A helical minibinder against a CENP-V/GFA domain protein

The starting design is a 91-residue minibinder that lays its second and third helices across a CENP-V/GFA domain-containing protein from Pseudomonadota, while its first helix touches the target off to one side. Both the structures and the binding outcomes described here come from computer prediction, not from measurement.

The target sequence: MYQGSCLCGAVTIEVHGGIESIIHCHCSKCRKSSGTAYATNGFVRKAGLIIKTGEEQMGCYETAPGKKRHFCKVCASPIFSSNNASPELLRLRLGILDADILEKPISHNFVSSRANWDDLDAQLPRYDEHEPGRAVKK

The starting binder: QTEEQRREKRERQRLVREYRRRYNRLRRLFASSSTIPSLEEIEREITYVNNRVWDLSDHADDNDPDAVRLLQEVSRLRQQIEEELARLRNQ

Folding the sequences together gives this model.
Amino acid sequence: MYQGSCLCGAVTIEVHGGIESIIHCHCSKCRKSSGTAYATNGFVRKAGLIIKTGEEQMGCYETAPGKKRHFCKVCASPIFSSNNASPELLRLRLGILDADILEKPISHNFVSSRANWDDLDAQLPRYDEHEPGRAVKK
Amino acid sequence: QTEEQRREKRERQRLVREYRRRYNRLRRLFASSSTIPSLEEIEREITYVNNRVWDLSDHADDNDPDAVRLLQEVSRLRQQIEEELARLRNQ
């Protein structure tokens, strides 16, 4: 069982029954919908996803008939996608989960559509927090 | 409208055709399978196909009925297999 929330905490969820087919999708729609270089998504059974609090704060955007992207109306965090053609599954945005999970990604998809700035540059420094000097002046 | 969007569409169409062929094979295998181990193998394969087509249909243009139709067919078959497994396990 995993727990997660949107950025502001208005929507909280539990995930039961595990996460399947975790992928990194680089297609243009995934980049636009997440505002990221790629989206990391996993399948969960609808019966295994519990919206603990804040269901009334959920909004949706219907991208096509029967296809919806669900998000927190307060902070805009994307939560999951749904599709009426296969309604027993939801496509969860893994970034909202609070802790580490056991399941691993299986692939990068649509890599031919990746953003030209999405490579992790091995030469760029990595910091646990902000880069040095950010909070210097008042 | 962009070249990137056209490439994505062509790749989706190719993959939809590939997964339709896999779906047709799995449907025939299900029709001739009666044991729990064989049905469990078919269930794993149809679940993989379902998940892949789900993602393809989620990214399709509003007017890509082939991916949506295939997802409906795959999802229905997957449910039938799960129901048959549940029935056999309860005997």

On binder helix 2, W54 rests against the target's strands at F43, S81, S82, N83, L89 and R91, while its neighbors D55 and D58 form salt bridges with target R91 and R69. Helix 3 runs past the target loop carrying A85, S86 and E88, and helix 1 reaches the target's S28, R31, F110 and S113. Each variant makes one edit to the running best, which at first is this design.

What does L56R do in binder helix 2? It is predicted to impair binding severely. The leucine lies against target F110, but with arginine the calculation finds no reliable placement for the binder. The longer, positively charged side chain may be hard to fit here, particularly with target K67 nearby. L56 stays.

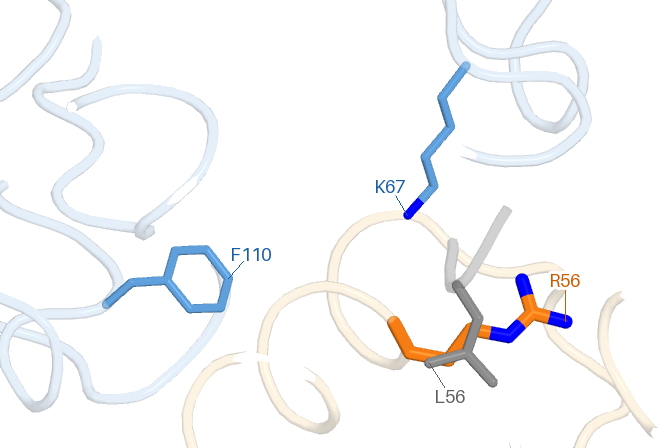
Binder edit L56R near target K67 and F110, with the old side chain in gray, the new one in orange and target residues in blue. Dashes in these pictures mark polar contacts in a single prediction; a bond that most other predictions lack is treated as absent in the text.

How does S75Q fare in helix 3? Predicted affinity decreases. The serine sits against target S86 and hydrogen-bonds to both S86 and E88, whereas the glutamine variant has no dependable pose. Glutamine can form hydrogen bonds too, but its polar end lies farther from the backbone and may overshoot such close partners. The edit is dropped.

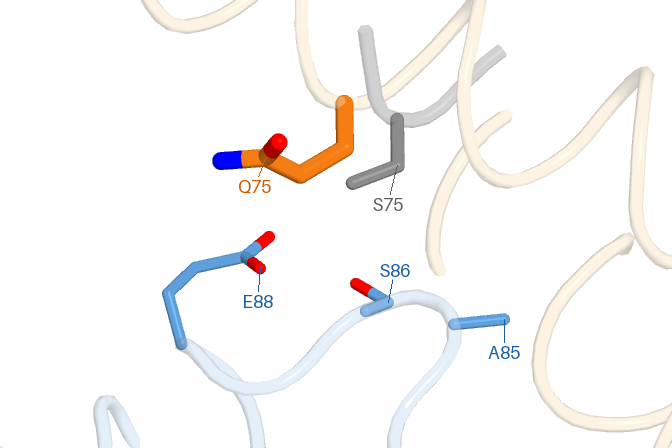
S75Q beside target A85, S86 and E88.

What about L71R, one turn earlier on that helix? The calculation strongly disfavors it. The leucine covers target A85 and S86, and after the edit the binder's position becomes uncertain. A compact, nonpolar side chain probably suits this part of the loop better than a long one whose charge needs water or a partner. The starting design remains the running best.

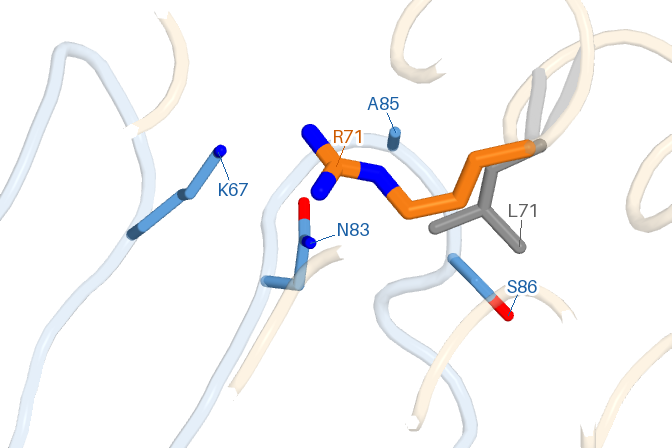
L71R overlaid on the earlier pose, with target K67, N83, A85 and S86.

What happens with S75E in helix 3? This edit is predicted to impair binding. As with glutamine, no trustworthy pose replaces the one in which serine bonds to target S86 and E88. Repulsion from E88 could contribute, but neutral glutamine also does worse, so length is the likelier shared problem. The serine is retained.

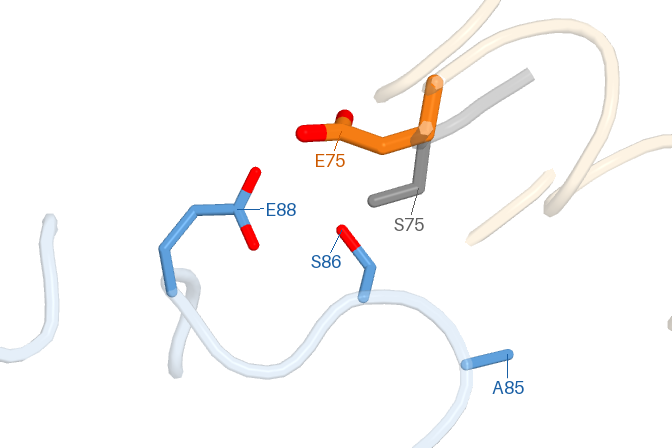
S75E with target A85, S86 and E88.

How does the calculation treat H59Q, at the end of helix 2? It favors the edit. The histidine contacts target C27 and makes a backbone hydrogen bond to K29. Glutamine gives up that bond, keeps C27 and also reaches F110, perhaps because a flexible, uncharged chain fits between them more easily than a ring. Elsewhere, binder N63 settles against target P65, and binder S75 loses its hydrogen bond to target S86. H59Q is carried forward as the running best.

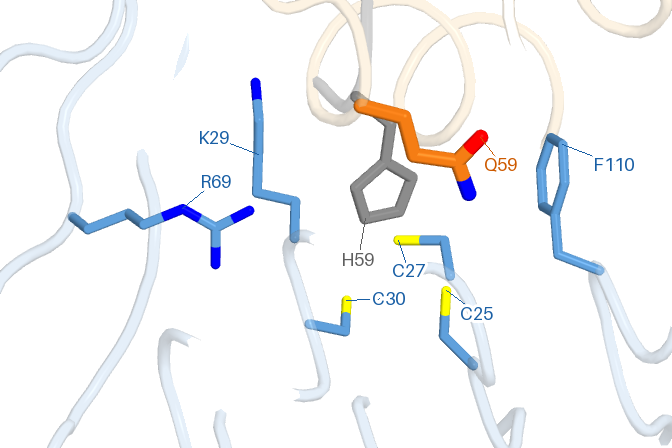
H59Q among target C25, C27, K29, C30, R69 and F110.

What comes of L56D in helix 2? Predicted affinity is about the same. Aspartate gives up the leucine's contact with target F110 and finds no lasting partner. Nearby contacts rearrange, with the backbones of binder D58 and A60 now bonding to target R69 and K67, while A60 lets go of target K29. The leucine thus appears dispensable in this background, which suggests that the trouble with L56R is arginine's size or charge. The running best keeps L56.

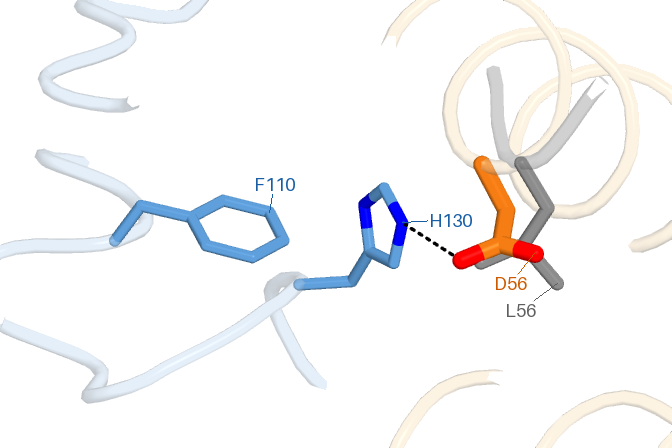
L56D near target F110 and H130.

What is the effect of W54T, also in helix 2? Predicted affinity falls sharply. The tryptophan spreads across target F43, S81, S82, N83, L89 and R91 and donates a hydrogen bond to the backbone of S86. With threonine, no convincing complex emerges. A small side chain presumably cannot replace the indole ring, which offers both a broad nonpolar face and a well-placed NH. W54 stays.

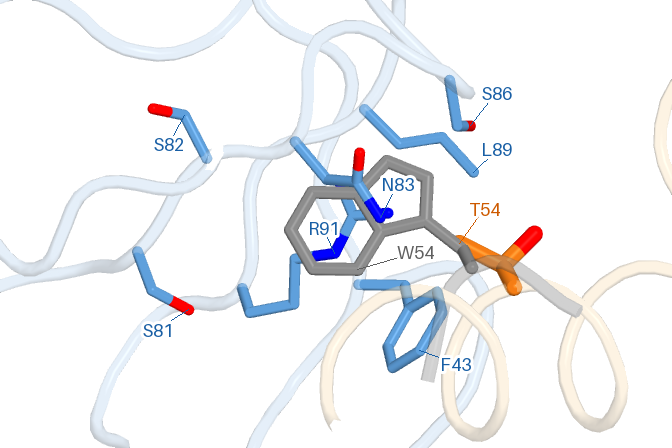
W54T with target F43, S81, S82, N83, S86, L89 and R91.

Where does D58G, near the end of helix 2, leave the design? The calculation shows no clear preference. The aspartate's salt bridge to target R69 disappears, and glycine only grazes target K29 and K67. Binder N63 meanwhile trades its packing against target P65 for a hydrogen bond to that residue's backbone. The salt bridge seems to add little on balance, as often happens when water competes for the charges. The edit is not adopted.

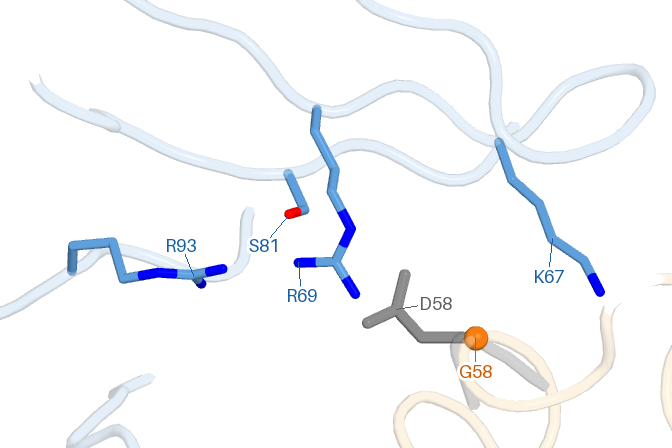
D58G near target K67, R69, S81 and R93.

And W54S in helix 2? It is disfavored by the calculation. Of the tryptophan's partners, serine keeps only target F43. Binder D55 and D58 also lose their salt bridges to target R91 and R69, and new contacts, such as binder T47 with target E20 and binder Y48 with target I106, suggest that the binder shifts. Both small replacements point to the large ring as an anchor, though the contacts do not explain why serine costs less than threonine. The tryptophan is kept.

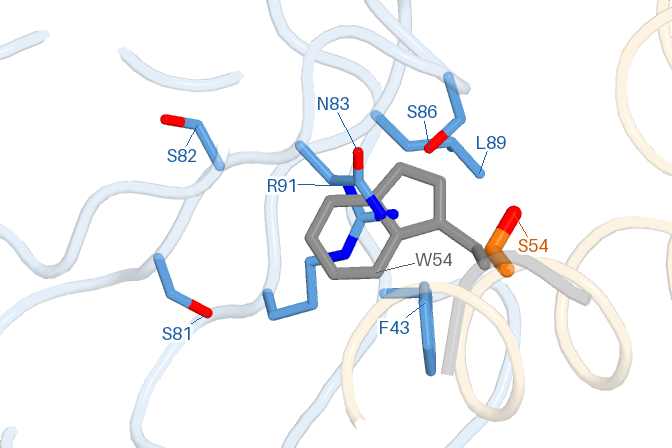
W54S with target F43, S81, S82, N83, S86, L89 and R91.

What does N63G do in the loop between helices 2 and 3? It is predicted to weaken binding greatly. The asparagine lies against target A64 and P65, and the glycine variant cannot be placed with confidence. Glycine removes that side chain and adds backbone freedom, so it may loosen a loop that needs a definite shape. N63 remains.

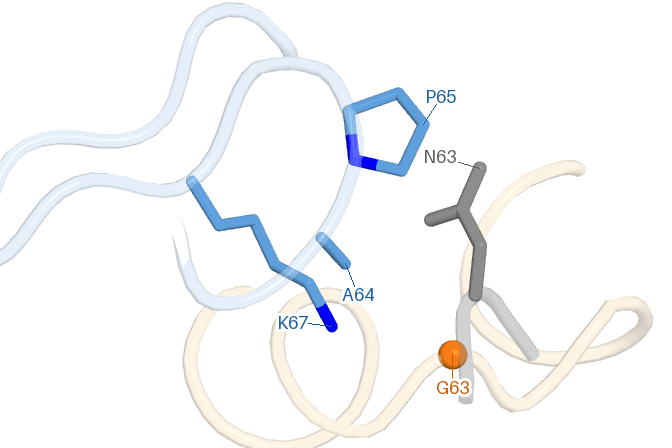
N63G overlaid on the earlier pose, with target A64, P65 and K67.

How does R78V turn out in helix 3? It is heavily disfavored by the calculation. In the running best, the arginine forms a salt bridge with target E20, although it also sits near the like charge of target R45. Valine would relieve that repulsion, yet the binder no longer has a well-defined pose. The reach to E20 may matter more, and valine's poor fit in helices could add to the cost. The arginine stays.

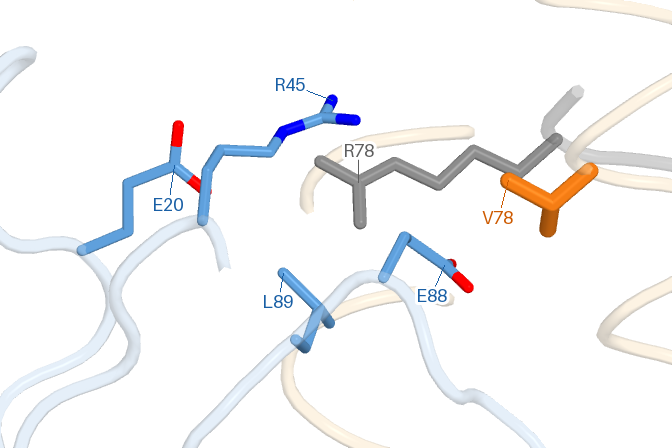
R78V overlaid on the earlier pose, with target E20, R45, E88 and L89.

What follows from E4R, near the start of helix 1? Predicted binding hardly changes. The glutamate pairs with target R31, while arginine merely brushes target S112 and S113. That the charge can be reversed at so little cost suggests this salt bridge is peripheral. The running best is unchanged.

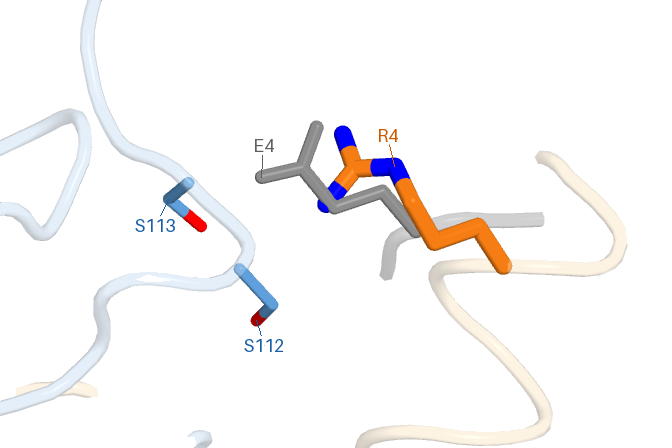
E4R near target S112 and S113, with the old binder overlaid on the new pose.

What about E8D, a turn along helix 1? Predicted affinity holds level. The glutamate hydrogen-bonds to target S28 and S113. The shorter aspartate makes neither contact and ends up near the like-charged target E129, and binder R7 loses its bond to the backbone of target S112. This end of helix 1 appears to contribute little. E8 is left in place.

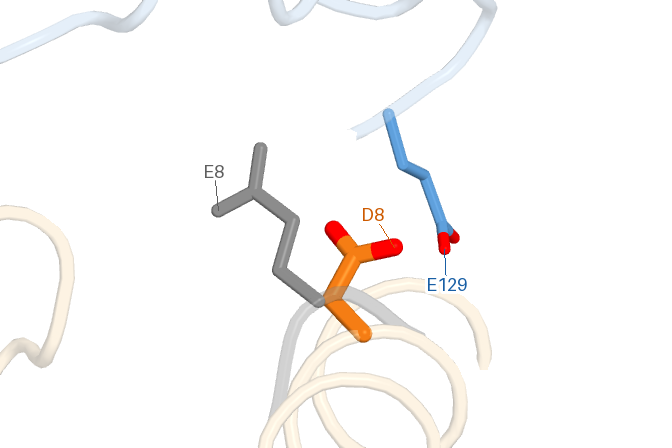
E8D near target E129, with the old binder overlaid on the new pose.

How does N50H fare in helix 2? It is predicted to impair binding. The asparagine only skims target S86 and L89, whereas histidine presses against S86 and hydrogen-bonds to it. However, binder S75 loses its bond to target E88, and binder N63 its contact with target A64. The ring may disturb the fit along the S86 loop by more than its own contact repays. The edit is set aside.

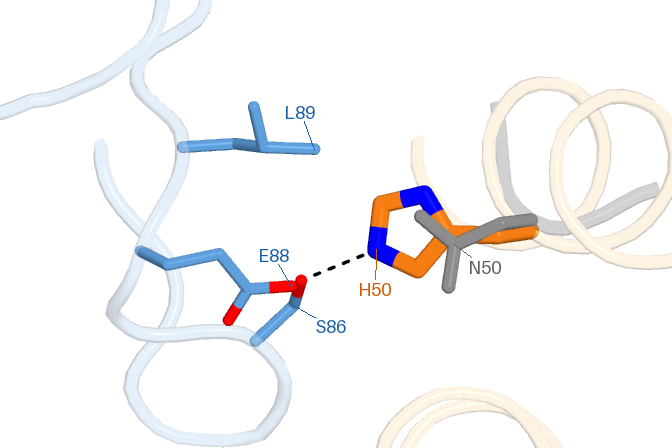
N50H beside target S86, E88 and L89.

What is the outcome of E82H, late in helix 3? Predicted affinity goes down. The glutamate forms a salt bridge with target R45, while histidine makes no persistent contact, and binder R7 also loses its bond to the backbone of target S112. A mostly neutral ring is a poor partner for arginine, and the acid may additionally offset the repulsion between binder R78 and target R45. E82 is retained.

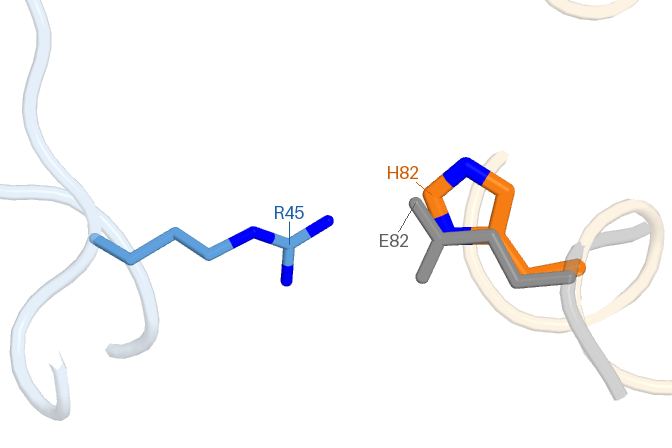
E82H facing target R45.

What does A67L do near the start of helix 3? It is predicted to improve binding by a large margin. Neither alanine nor leucine has a steady contact with the target, so the effect seems indirect. In the preceding loop, the backbone of binder A60 switches its hydrogen bond from target K29 to K67, and binder N63 exchanges packing on target A64 and P65 for a bond to the P65 backbone. Binder S75 also regains its bond to target S86. Leucine may steady the binder's own fold, but similar loop changes accompany L56D without a gain, so these contacts are not a full explanation. The design with H59Q/A67L becomes the running best.

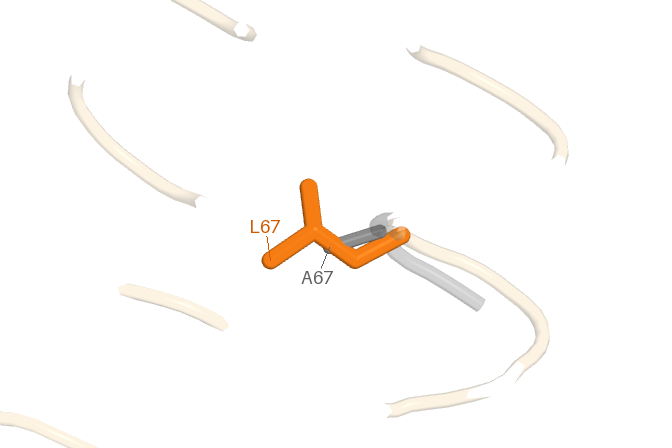
A67L on the binder, with no target residue close enough to be drawn.

How is N63W received in the loop before helix 3? The calculation disfavors it. The asparagine's hydrogen bond to the backbone of target P65 is lost, and tryptophan finds no stable contact. Binder D62 loses its backbone bond to target K67, although binder N50 gains a bond to target S86. With glycine and tryptophan both doing worse, a modest polar side chain looks the best fit of those tried. The asparagine stays.

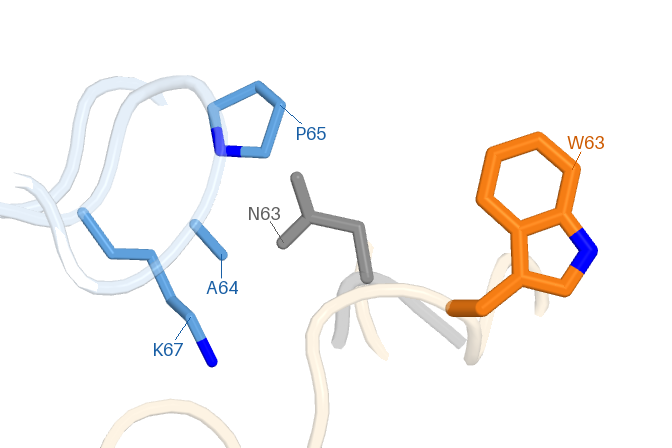
N63W near target A64, P65 and K67.

What happens with E4T in helix 1? Predicted affinity is essentially unchanged. The glutamate here has a salt bridge to target R31 and a hydrogen bond to S113, while threonine makes only glancing contact with target S28 and S113. This agrees with E4R in suggesting a tolerant position. The edit is not carried forward.

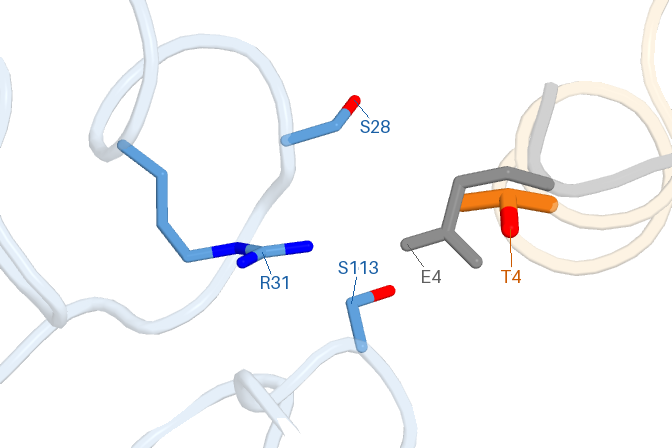
E4T near target S28, R31 and S113.

What comes of N51H in helix 2? Predicted affinity increases. The asparagine lies against target S21 and F43 and hydrogen-bonds to S21. Histidine preserves all of this and extends to target E20, while binder N50 gains a hydrogen bond to target S86. The ring probably covers more surface without sacrificing the polar contact. N51H joins the running best.

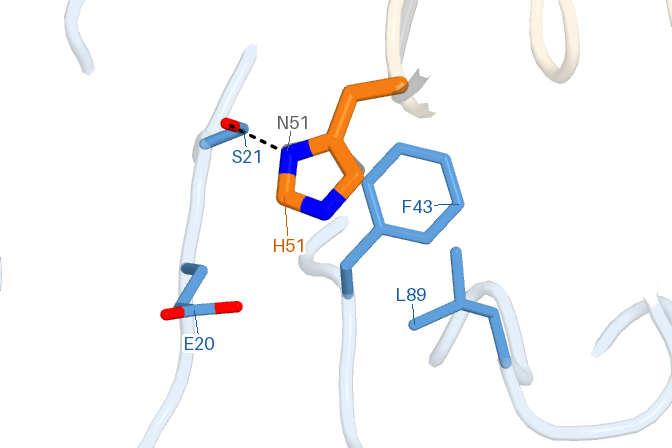
N51H with target E20, S21, F43 and L89.

The best design overall carries N51H/H59Q/A67L. The calculation favors it strongly over the start and models its interface with confidence.

Its sequence: QTEEQRREKRERQRLVREYRRRYNRLRRLFASSSTIPSLEEIEREITYVNHRVWDLSDQADDNDPDLVRLLQEVSRLRQQIEEELARLRNQ

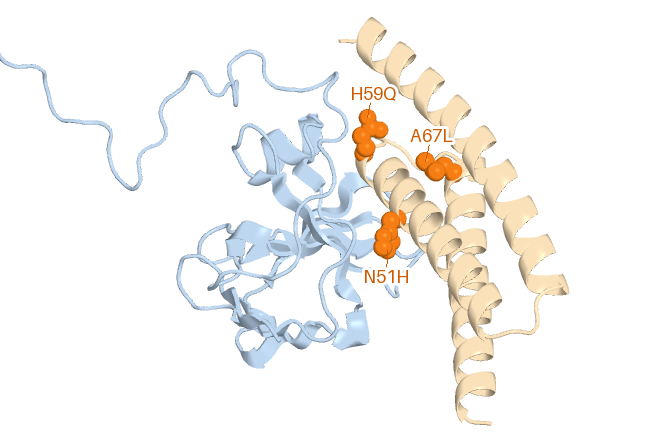
The final complex, with the target in pale blue, the binder in pale orange and the side chains that differ from the start as orange spheres.

For this target, the predictions favor an interface built around binder W54, whose large ring covers the strands at target F43, L89 and R91. Beside it they favor histidine at binder position 51, against target E20, S21 and F43, and glutamine at 59, against target C27 and F110. Along the target's A85 to E88 loop, the binder does best with nonpolar L71, small polar S75 and asparagine at 50. Binder R78 and E82 supply opposite charges for target E20 and R45. The binder's own loop is best served by N63, with leucine just beyond it at 67 even though that residue makes no steady target contact.

The predictions argue against small side chains at binder position 54, arginine at 56 or 71, longer side chains at 75, histidine at 50, glycine or tryptophan at 63, and removing the charges at 78 and 82. Binder positions 4, 8 and 58 tolerate the edits tried, as does 56 with aspartate, so the modelled contacts there appear less important to preserve.